Mutations in a nanobody modelled against a blue copper domain protein

The target is a blue (type 1) copper domain-containing protein from Flavobacteriaceae.

Target sequence: MKQFQYYFRNVLIASILLLGGFGLKDNIIQEPQVHTVEIIKMKFVPQHLTVKKGDKVIWINKDYILHDVTDEKNGKWTSKPFGKGKNWSKIITHDEDYFCSLHKVMKGTIKISS

Starting nanobody (VHH) binder, numbered sequentially along the chain: QWQLVESGGGLVQAGGSLRLSCTASGFISSFYEVGWYRQTAGNEREWVAAIFRSGSTYYADSVKGRFTISRDNAKNTVYLQMNSLKPEDTAVYYCAAGRRRGSSPSDYVVYWGQGTPVTVSS

Backbone model:
Amino acid sequence: MKQFQYYFRNVLIASILLLGGFGLKDNIIQEPQVHTVEIIKMKFVPQHLTVKKGDKVIWINKDYILHDVTDEKNGKWTSKPFGKGKNWSKIITHDEDYFCSLHKVMKGTIKISS
Amino acid sequence: QWQLVESGGGLVQAGGSLRLSCTASGFISSFYEVGWYRQTAGNEREWVAAIFRSGSTYYADSVKGRFTISRDNAKNTVYLQMNSLKPEDTAVYYCAAGRRRGSSPSDYVVYWGQGTPVTVSS
């Protein structure tokens, strides 16, 4: 009698934990996407990118000349210069306006979709 | 018709020094930027150092503390002083100079020299 009630109680607790685990997990696909921006012919390609919050953007320099990716609003972040075939990446949590600080006419944007 | 001519390459022992020159056929000061690049067989050119019209200089991590870029506007020449040379520095070294010819990003033009070979023997 006591052995069966102990066993049944433990089985019930284990079943509750399994259901609770499923109920609390984000079972919707929320994995971050990775987007690529090419730096080529003095341009960011695509120049204007739309992402979801938490997505990653990778900039790849395909020009032989030096480029960077720098925050235009207040200069709070920069890739620092990188050469051909090198890349830099950032997780996107806010809308971004950015530019190449070495070639200030080169501008790009990242917008988070609503 | 811009011409950039590199000189000063050659054979040097590891730990040695070379000074490369990049001389422009016109005024070097008309360029917004001048850089040094290098290429080994089977690879793309890799950036080494750059000097901007403002006087700002930049270096690849592999050469920081060993290489120095400088400019002499009177001689229309940009120099790369290469100290503490390593066998890994063996390459053909190219000068490249960039300037804007219009208001669009695609109006930025880069001119290249023909290259000067550098060999660093162990």

All structures and effects are computed rather than measured, each effect coming from a comparison of predicted interfaces.

1. Tyr108Phe removes the hydroxyl from a binder CDR3 ring that rests on target Met42, Ile65 and His103. Once it is made, the binder is predicted to grip the target more tightly than the starting design does. Phe108 keeps only Ile65, and the pose adjusts: binder Tyr32 leaves target Leu102 and His103, binder Glu33 moves its hydrogen bond from His103 to the backbone of target Leu66, and binder Trp47 reaches target Phe82. A less polar ring may suit this hydrophobic patch, though the gain could also come from the rearrangement. This mutant becomes the template, the best design so far, on which further mutations are made.

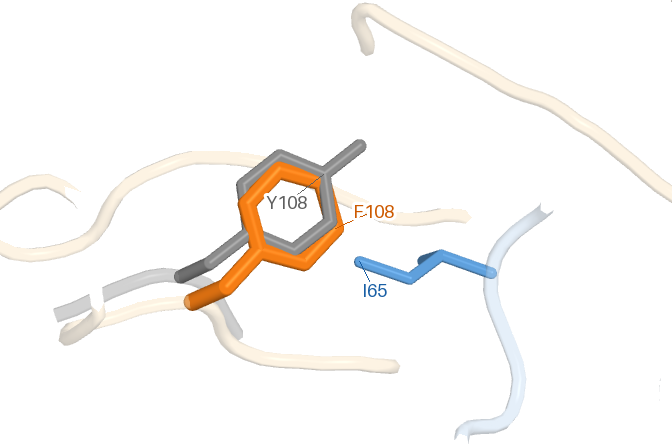
Tyr108Phe beside target Ile65, with the old binder laid onto the new pose; the old side chain is gray, the new one orange and the target's residues blue. Only one of the repeated predictions is pictured each time, with dashes for its possible hydrogen bonds; the text counts only contacts that most of the models share.

2. Tyr32Asn shrinks a CDR1 residue that now has no stable contact with the target. In summary, the prediction is a neutral change. Asn32 is likewise unengaged, which probably explains the tolerance, although binder Glu33 stops packing against target Leu66. The template is retained.

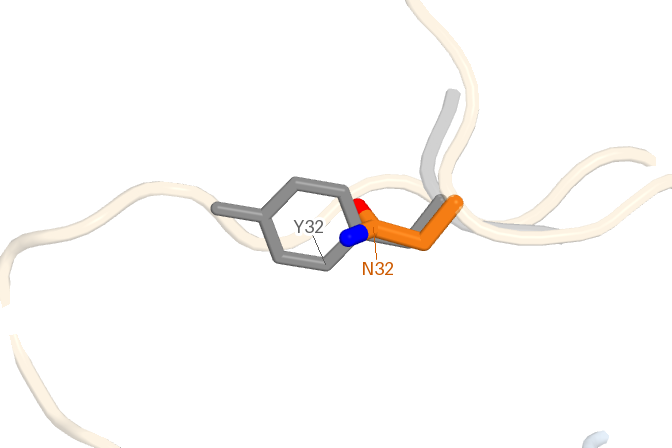
Tyr32Asn, with no target residue near enough to draw.

3. Glu33Gln + Arg100His + Ser106Ala alters CDR1 and CDR3. Binder Glu33 lies against target Ile65 and Leu66 and hydrogen-bonds to the Leu66 backbone, Arg100 has no lasting contact, and Ser106 grazes target Lys41 and Met42. This combination in the binder greatly weakens predicted binding. The mutant cannot be placed confidently on the target and is dropped. An amide may accept the backbone hydrogen bond less well than a carboxylate, but the three effects are not separable here.

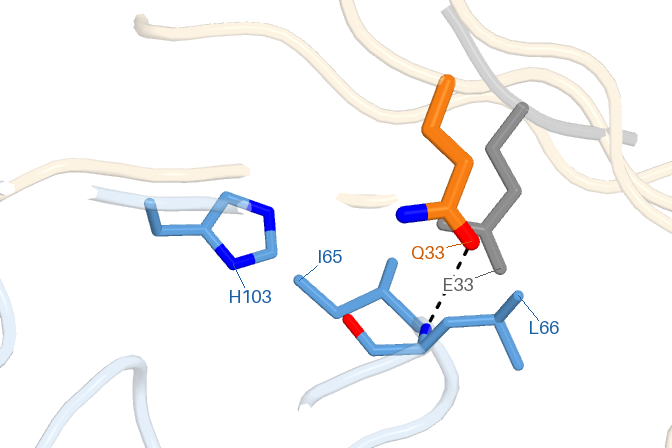
Glu33Gln with target Ile65, Leu66 and His103.

4. Ser106Gly removes the CDR3 side chain that brushes target Lys41 and Met42. Upon this mutation, the complex is expected to form less readily. Gly106 skims target Lys41 and Lys43, binder Tyr32 returns to target Leu102 and His103, and binder Trp47 loses target Phe82 and Lys84, including a backbone hydrogen bond to the latter. In this template, the flexibility of glycine may permit a less favorable pose. Serine stays.

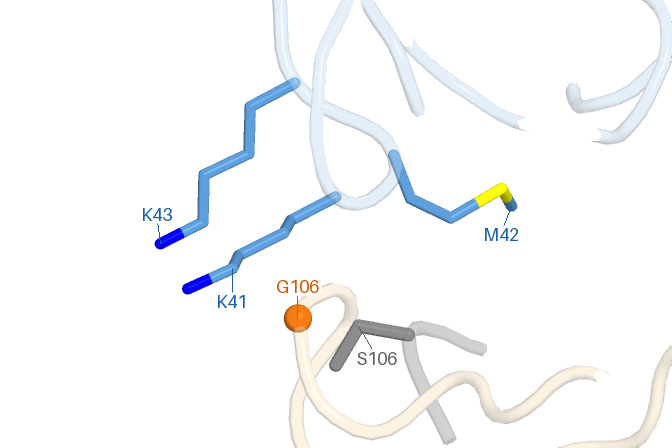
Ser106Gly with target Lys41, Met42 and Lys43.

5. Glu33Tyr + Tyr58Val + Ser106Ala changes all three CDRs. Binder Glu33 holds target Ile65 and Leu66, Tyr58 covers target Leu66 and Pro81, and Ser106 lightly touches target Lys41 and Met42. As a result of these mutations, much predicted affinity is lost. No reliable pose emerges, and the mutant is set aside. Removing a carboxylate and an aromatic ring from around Leu66 is a plausible cause, though neither change is isolated.

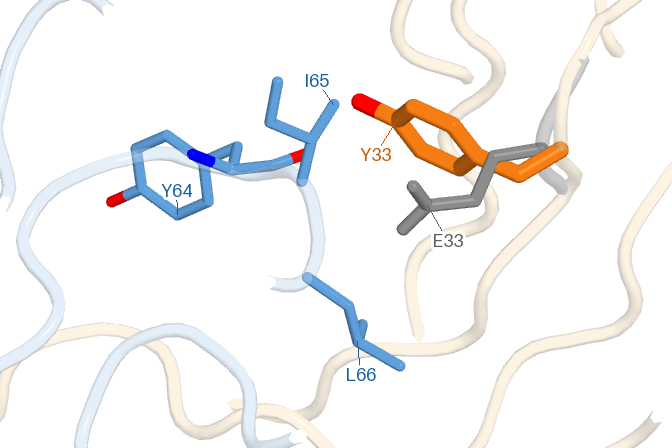
Glu33Tyr with target Tyr64, Ile65 and Leu66, the mutant laid onto the earlier design's pose.

6. Val34Leu + Ser106Leu + Phe108Tyr replaces a CDR1 valine with no steady target contact, the serine bordering target Lys41 and Met42, and the ring on target Ile65. When these are introduced into the template, predicted binding is essentially unchanged. Leu106 packs against target Met42 and Lys43, Tyr108 against Met42 and Ile65, and binder Tyr32 regains target Leu102 and His103. Losses elsewhere may offset these gains: binder Glu33 no longer packs against target Leu66, and binder Trp47 gives up target Phe82 and its hydrogen bond to target Lys84. The mutations are not kept.

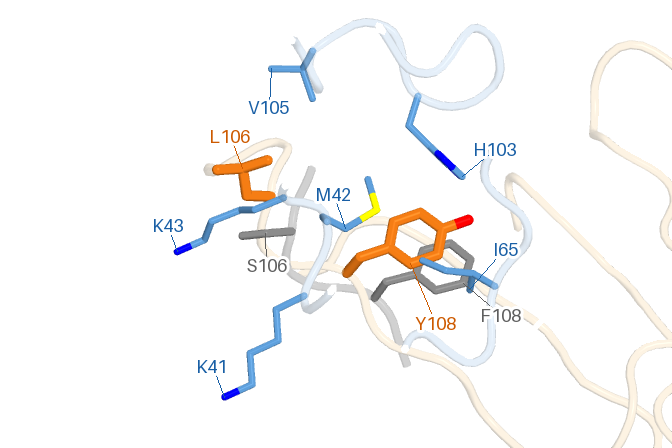
Phe108Tyr and Ser106Leu with target Lys41, Met42, Lys43, Ile65, His103 and Val105.

7. Ser29Val + Ser106Gly changes a CDR1 serine without a regular target partner and the CDR3 serine at the edge of target Lys41 and Met42. Once both are made, the binder is expected to grip far more loosely than the template does. Its placement is too uncertain for contacts to explain why. Ser106Gly alone is already unfavorable in this template, and Val29 may add to the cost by altering the shape of CDR1. The template stands.

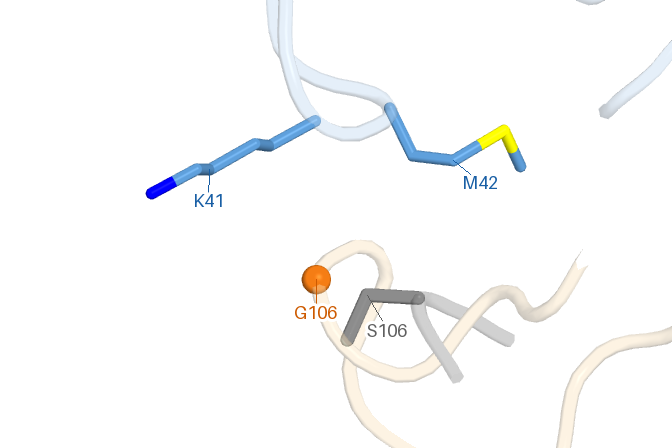
Ser106Gly with target Lys41 and Met42.

8. Phe52Leu + Arg100His replaces a CDR2 ring lying on target Leu66 and Leu102 and a CDR3 arginine with no persistent contact. In summary, the pair is a predicted improvement. Leu52 keeps both target leucines, and His100 remains unengaged. Binder Trp47 gains target Lys86 while losing its backbone hydrogen bond to target Lys84. The smaller hydrophobic side chain may fit the leucines better, but an indirect effect of His100 is also possible. This mutant becomes the template.

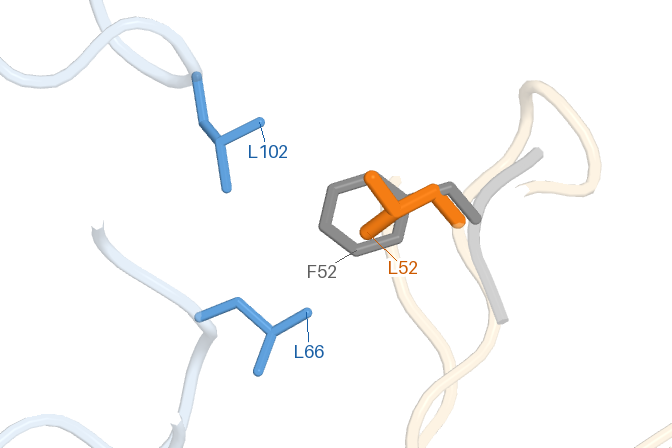
Phe52Leu with target Leu66 and Leu102.

9. Ser106Ala removes the hydroxyl from a CDR3 residue that makes no consistent target contact in the new template. This mutation in the binder leaves predicted binding as it is. Ala106 finds no partner either, suggesting that the hydroxyl is dispensable here. The template is unchanged.

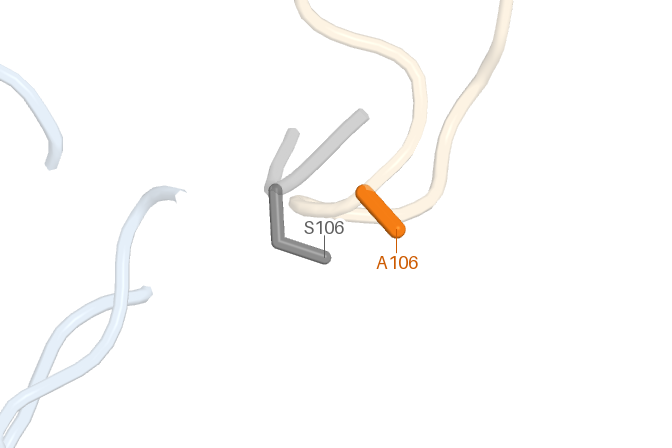
Ser106Ala, with the old binder laid onto the new pose and no target residue close enough to draw.

10. Gly98Ala + Gly102Ser + Ser103Gly alters three CDR3 residues, none in steady contact with the target. Upon these mutations, the complex is predicted to form more readily. Only Ala98 reaches the target, grazing Ile65. Elsewhere, binder Tyr32 gains target Ile65 and binder Phe108 gains target Asp63, while binder Pro105 leaves target Val105. Changing where the glycines lie may reshape the loop and seat its neighbors better, although no single mutation can be credited. All three enter the template.

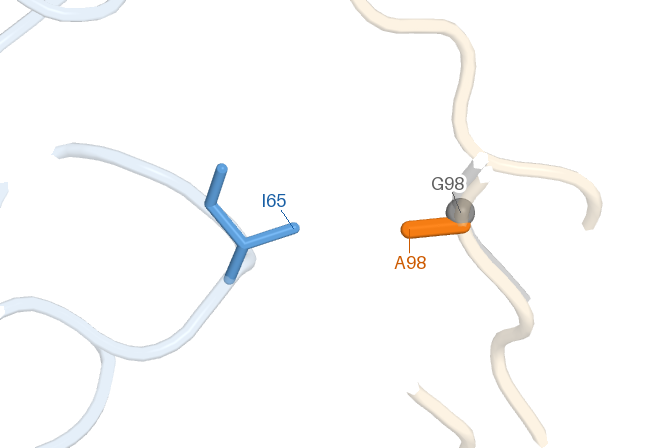
Gly98Ala with target Ile65.

11. Ile28Leu exchanges isomers at a CDR1 position with no stable target contact. As a result, predicted affinity is neither gained nor lost. Leu28 also stays out of the interface, so this conservative change probably has little to act on. It is not carried forward.

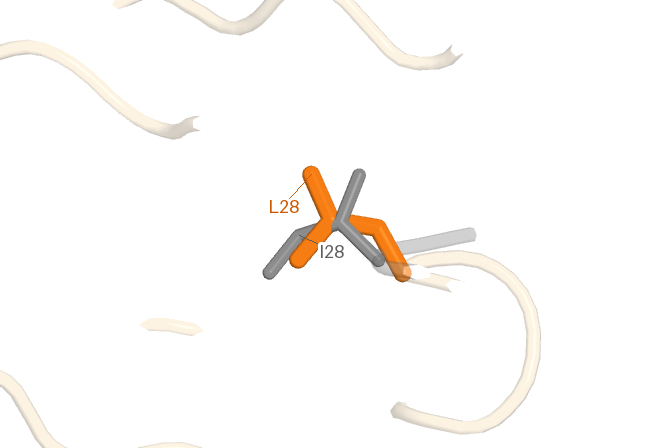
Ile28Leu, with no target residue near enough to show.

12. Ala98Phe + Phe108His changes the CDR3 alanine that grazes target Ile65 and the ring that lies against target Met42, Asp63 and Ile65. When the pair is introduced into the template, predicted binding is weakened. Phe98 packs against target Tyr64 and Ile65, but His108 keeps only Met42 and Ile65, and binder Trp47 loses target Phe82. Crowding at position 98 or greater polarity at 108 could be responsible. Neither mutation is kept.

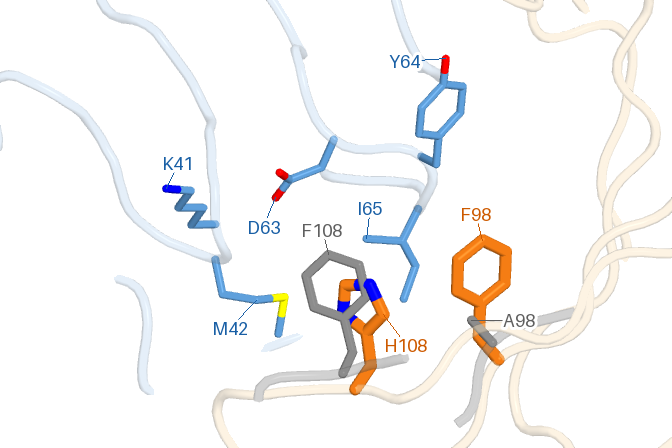
Phe108His and Ala98Phe with target Lys41, Met42, Asp63, Tyr64 and Ile65.

13. Ser106Gly is made in the current template, where the serine skims target Lys41, Met42 and Val105. With it in place, the binder is predicted to grip about as tightly as the template does. Gly106 still brushes Lys41 and Met42, and other contacts hold. The contrast with mutant 4 suggests that the cost of glycine depends on the surrounding sequence. The template keeps Ser106.

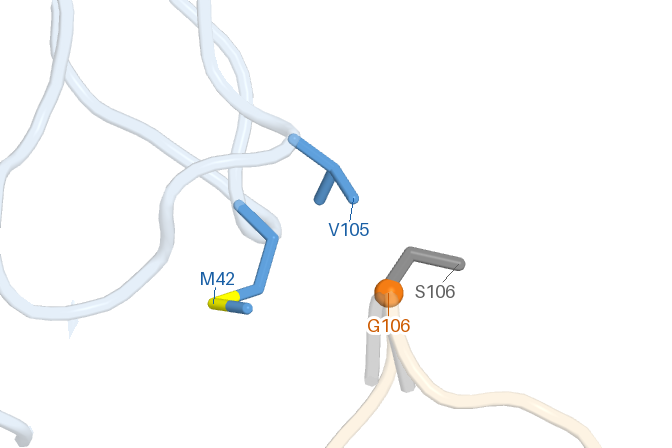
Ser106Gly with target Met42 and Val105.

14. Tyr58Met + Ser106Asn replaces the CDR2 ring on target Leu66 and Pro81 and the serine bordering target Lys41, Met42 and Val105. In summary, the prediction is a large setback. Met58 keeps the ring's partners and adds target Leu102, Asn106 grazes target Lys43, and binder Ala98 settles onto target Ile65. However, binder Tyr32 loses Ile65, binder Trp47 loses target Phe82, and the salt bridge from binder Glu46 to target Lys86 disappears. A flexible chain may support the pose less well than a rigid ring, though Asn106 could contribute. The mutant is discarded.

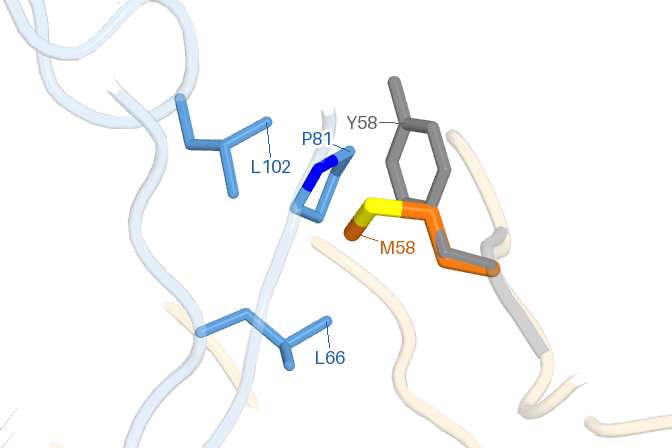
Tyr58Met with target Leu66, Pro81 and Leu102, the old binder laid onto the new pose.

15. Glu33Tyr, now alone, replaces the CDR1 residue that lies against target Ile65 and Leu66 and hydrogen-bonds to the Leu66 backbone. This mutation in the binder sharply weakens computed binding. Tyr33 preserves the packing but not the hydrogen bond, and binder Trp47 loses target Lys86. The likely inference is that the target backbone needs a well-placed acceptor, which a bulky ring does not supply. Glu33 stays.

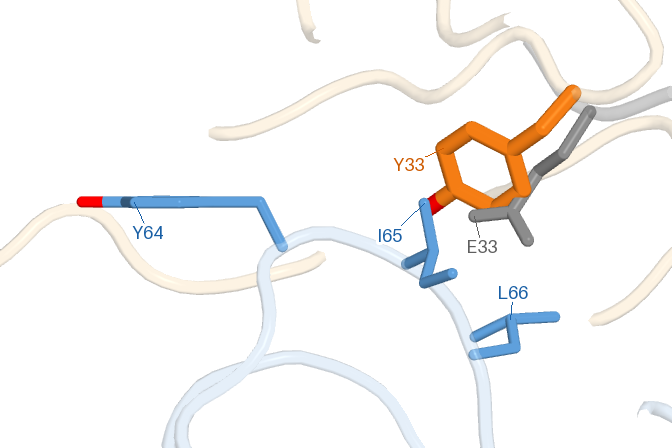
Glu33Tyr with target Tyr64, Ile65 and Leu66.

16. Tyr58Ile + Pro105Leu changes the CDR2 ring covering target Leu66 and Pro81 and a CDR3 proline that just reaches target Met42. Upon these mutations, the complex is expected to form far less readily. Ile58 touches the same residues as the tyrosine, Leu105 has no steady partner, and binder Trp47 loses target Phe82. The contacts scarcely explain so large an effect; losing either the flat ring against Pro81 or the proline's restraint on CDR3 may matter. The template is retained.

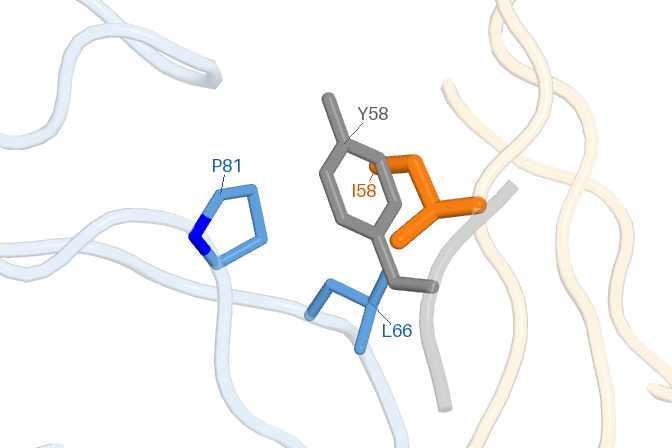
Tyr58Ile with target Leu66 and Pro81.

17. Ile28Leu + Ser106Gly combines changes at the unengaged CDR1 isoleucine and the serine beside target Lys41, Met42 and Val105. As a result, modelled affinity is neither gained nor lost. Leu28 remains unengaged, Gly106 grazes Met42, and binder Trp47 loses target Phe82. The outcome matches mutants 11 and 13 and suggests that losing Phe82 need not be costly by itself. The pair is not adopted.

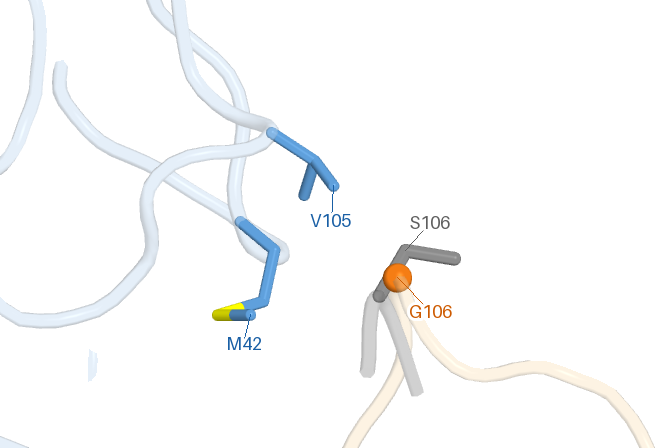
Ser106Gly with target Met42 and Val105.

18. Phe108Trp enlarges the CDR3 ring that rests on target Met42, Asp63 and Ile65. When it is introduced into the template, predicted binding is essentially unchanged. Trp108 keeps Met42 and Ile65 and trades Asp63 for target His103, while binder Tyr32 loses Ile65. The site appears to have room for a larger ring without rewarding it. Phe108 is retained.

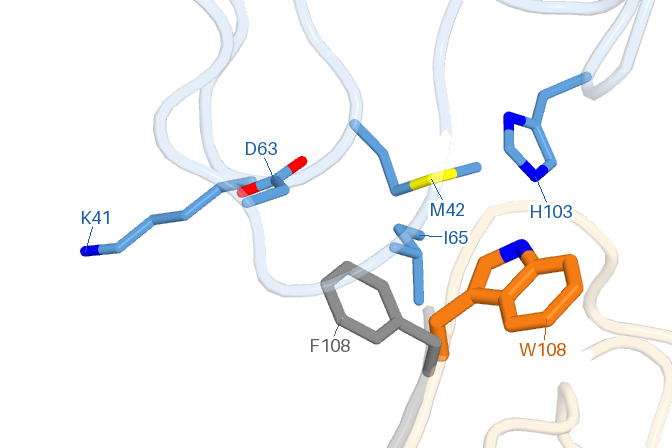
Phe108Trp with target Lys41, Met42, Asp63, Ile65 and His103.

19. Phe108Ile puts a branched aliphatic side chain in place of the same ring on target Met42, Asp63 and Ile65. Once it is made, the binder is expected to grip about as tightly as the template does. Ile108 holds Met42 and Ile65 but not Asp63, and binder Tyr32 again loses Ile65. Hydrophobic cover thus seems to matter more here than aromaticity. The template stands.

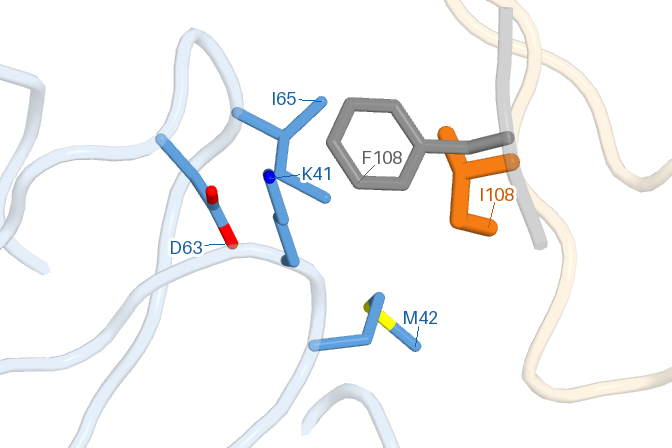
Phe108Ile with target Lys41, Met42, Asp63 and Ile65.

The best design overall is mutant 10, which carries Phe52Leu + Gly98Ala + Arg100His + Gly102Ser + Ser103Gly + Tyr108Phe. It is predicted to bind far better than the starting design, and its interface is modelled with confidence.

Final sequence: QWQLVESGGGLVQAGGSLRLSCTASGFISSFYEVGWYRQTAGNEREWVAAILRSGSTYYADSVKGRFTISRDNAKNTVYLQMNSLKPEDTAVYYCAAARHRSGSPSDFVVYWGQGTPVTVSS

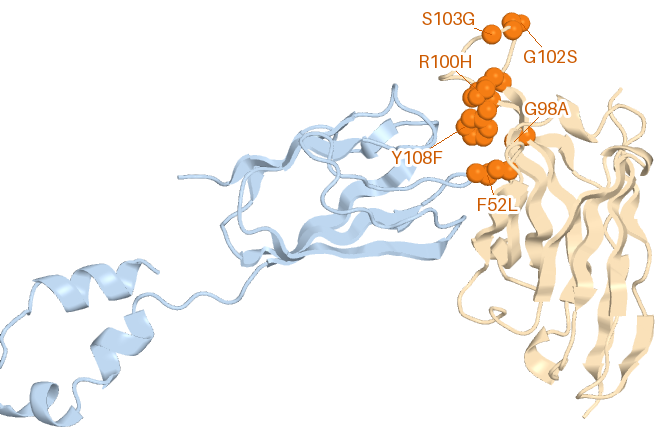
The whole final complex, with the target pale blue, the binder pale orange and side chains that differ from the start as orange spheres.

The predictions favor a binder that surrounds target Tyr64, Ile65 and Leu66 using both framework and CDRs. Framework Tyr37, Arg45 and Trp112 pack around target Tyr64, with Tyr37 also hydrogen-bonding to its backbone. Binder Trp47 spans target Leu66, Phe82, Gly83, Lys84 and Lys86, binder Ala50 adjoins Leu66, and binder Glu46 forms a salt bridge with Lys86. None of these binder positions is mutated, so their importance is inferred from the structure alone.

Among the binder positions varied, the clearest preference is for glutamate at 33, hydrogen-bonded to the target Leu66 backbone. Position 108 favors a hydrophobic side chain against target Met42 and Ile65, with phenylalanine, tryptophan and isoleucine about equal. Tyrosine appears preferred at 58, over target Leu66 and Pro81, although every replacement comes with other mutations. Leu52 and a small Ala98 also belong to favored combinations, without individual proof, while no change at 106 yields a predicted gain.

The predictions argue against replacing binder Glu33, exchanging Tyr58 for a non-aromatic side chain, or pairing a bulky residue at 98 with histidine at 108. They favor close hydrophobic packing around a preserved backbone hydrogen bond over simply adding contacts.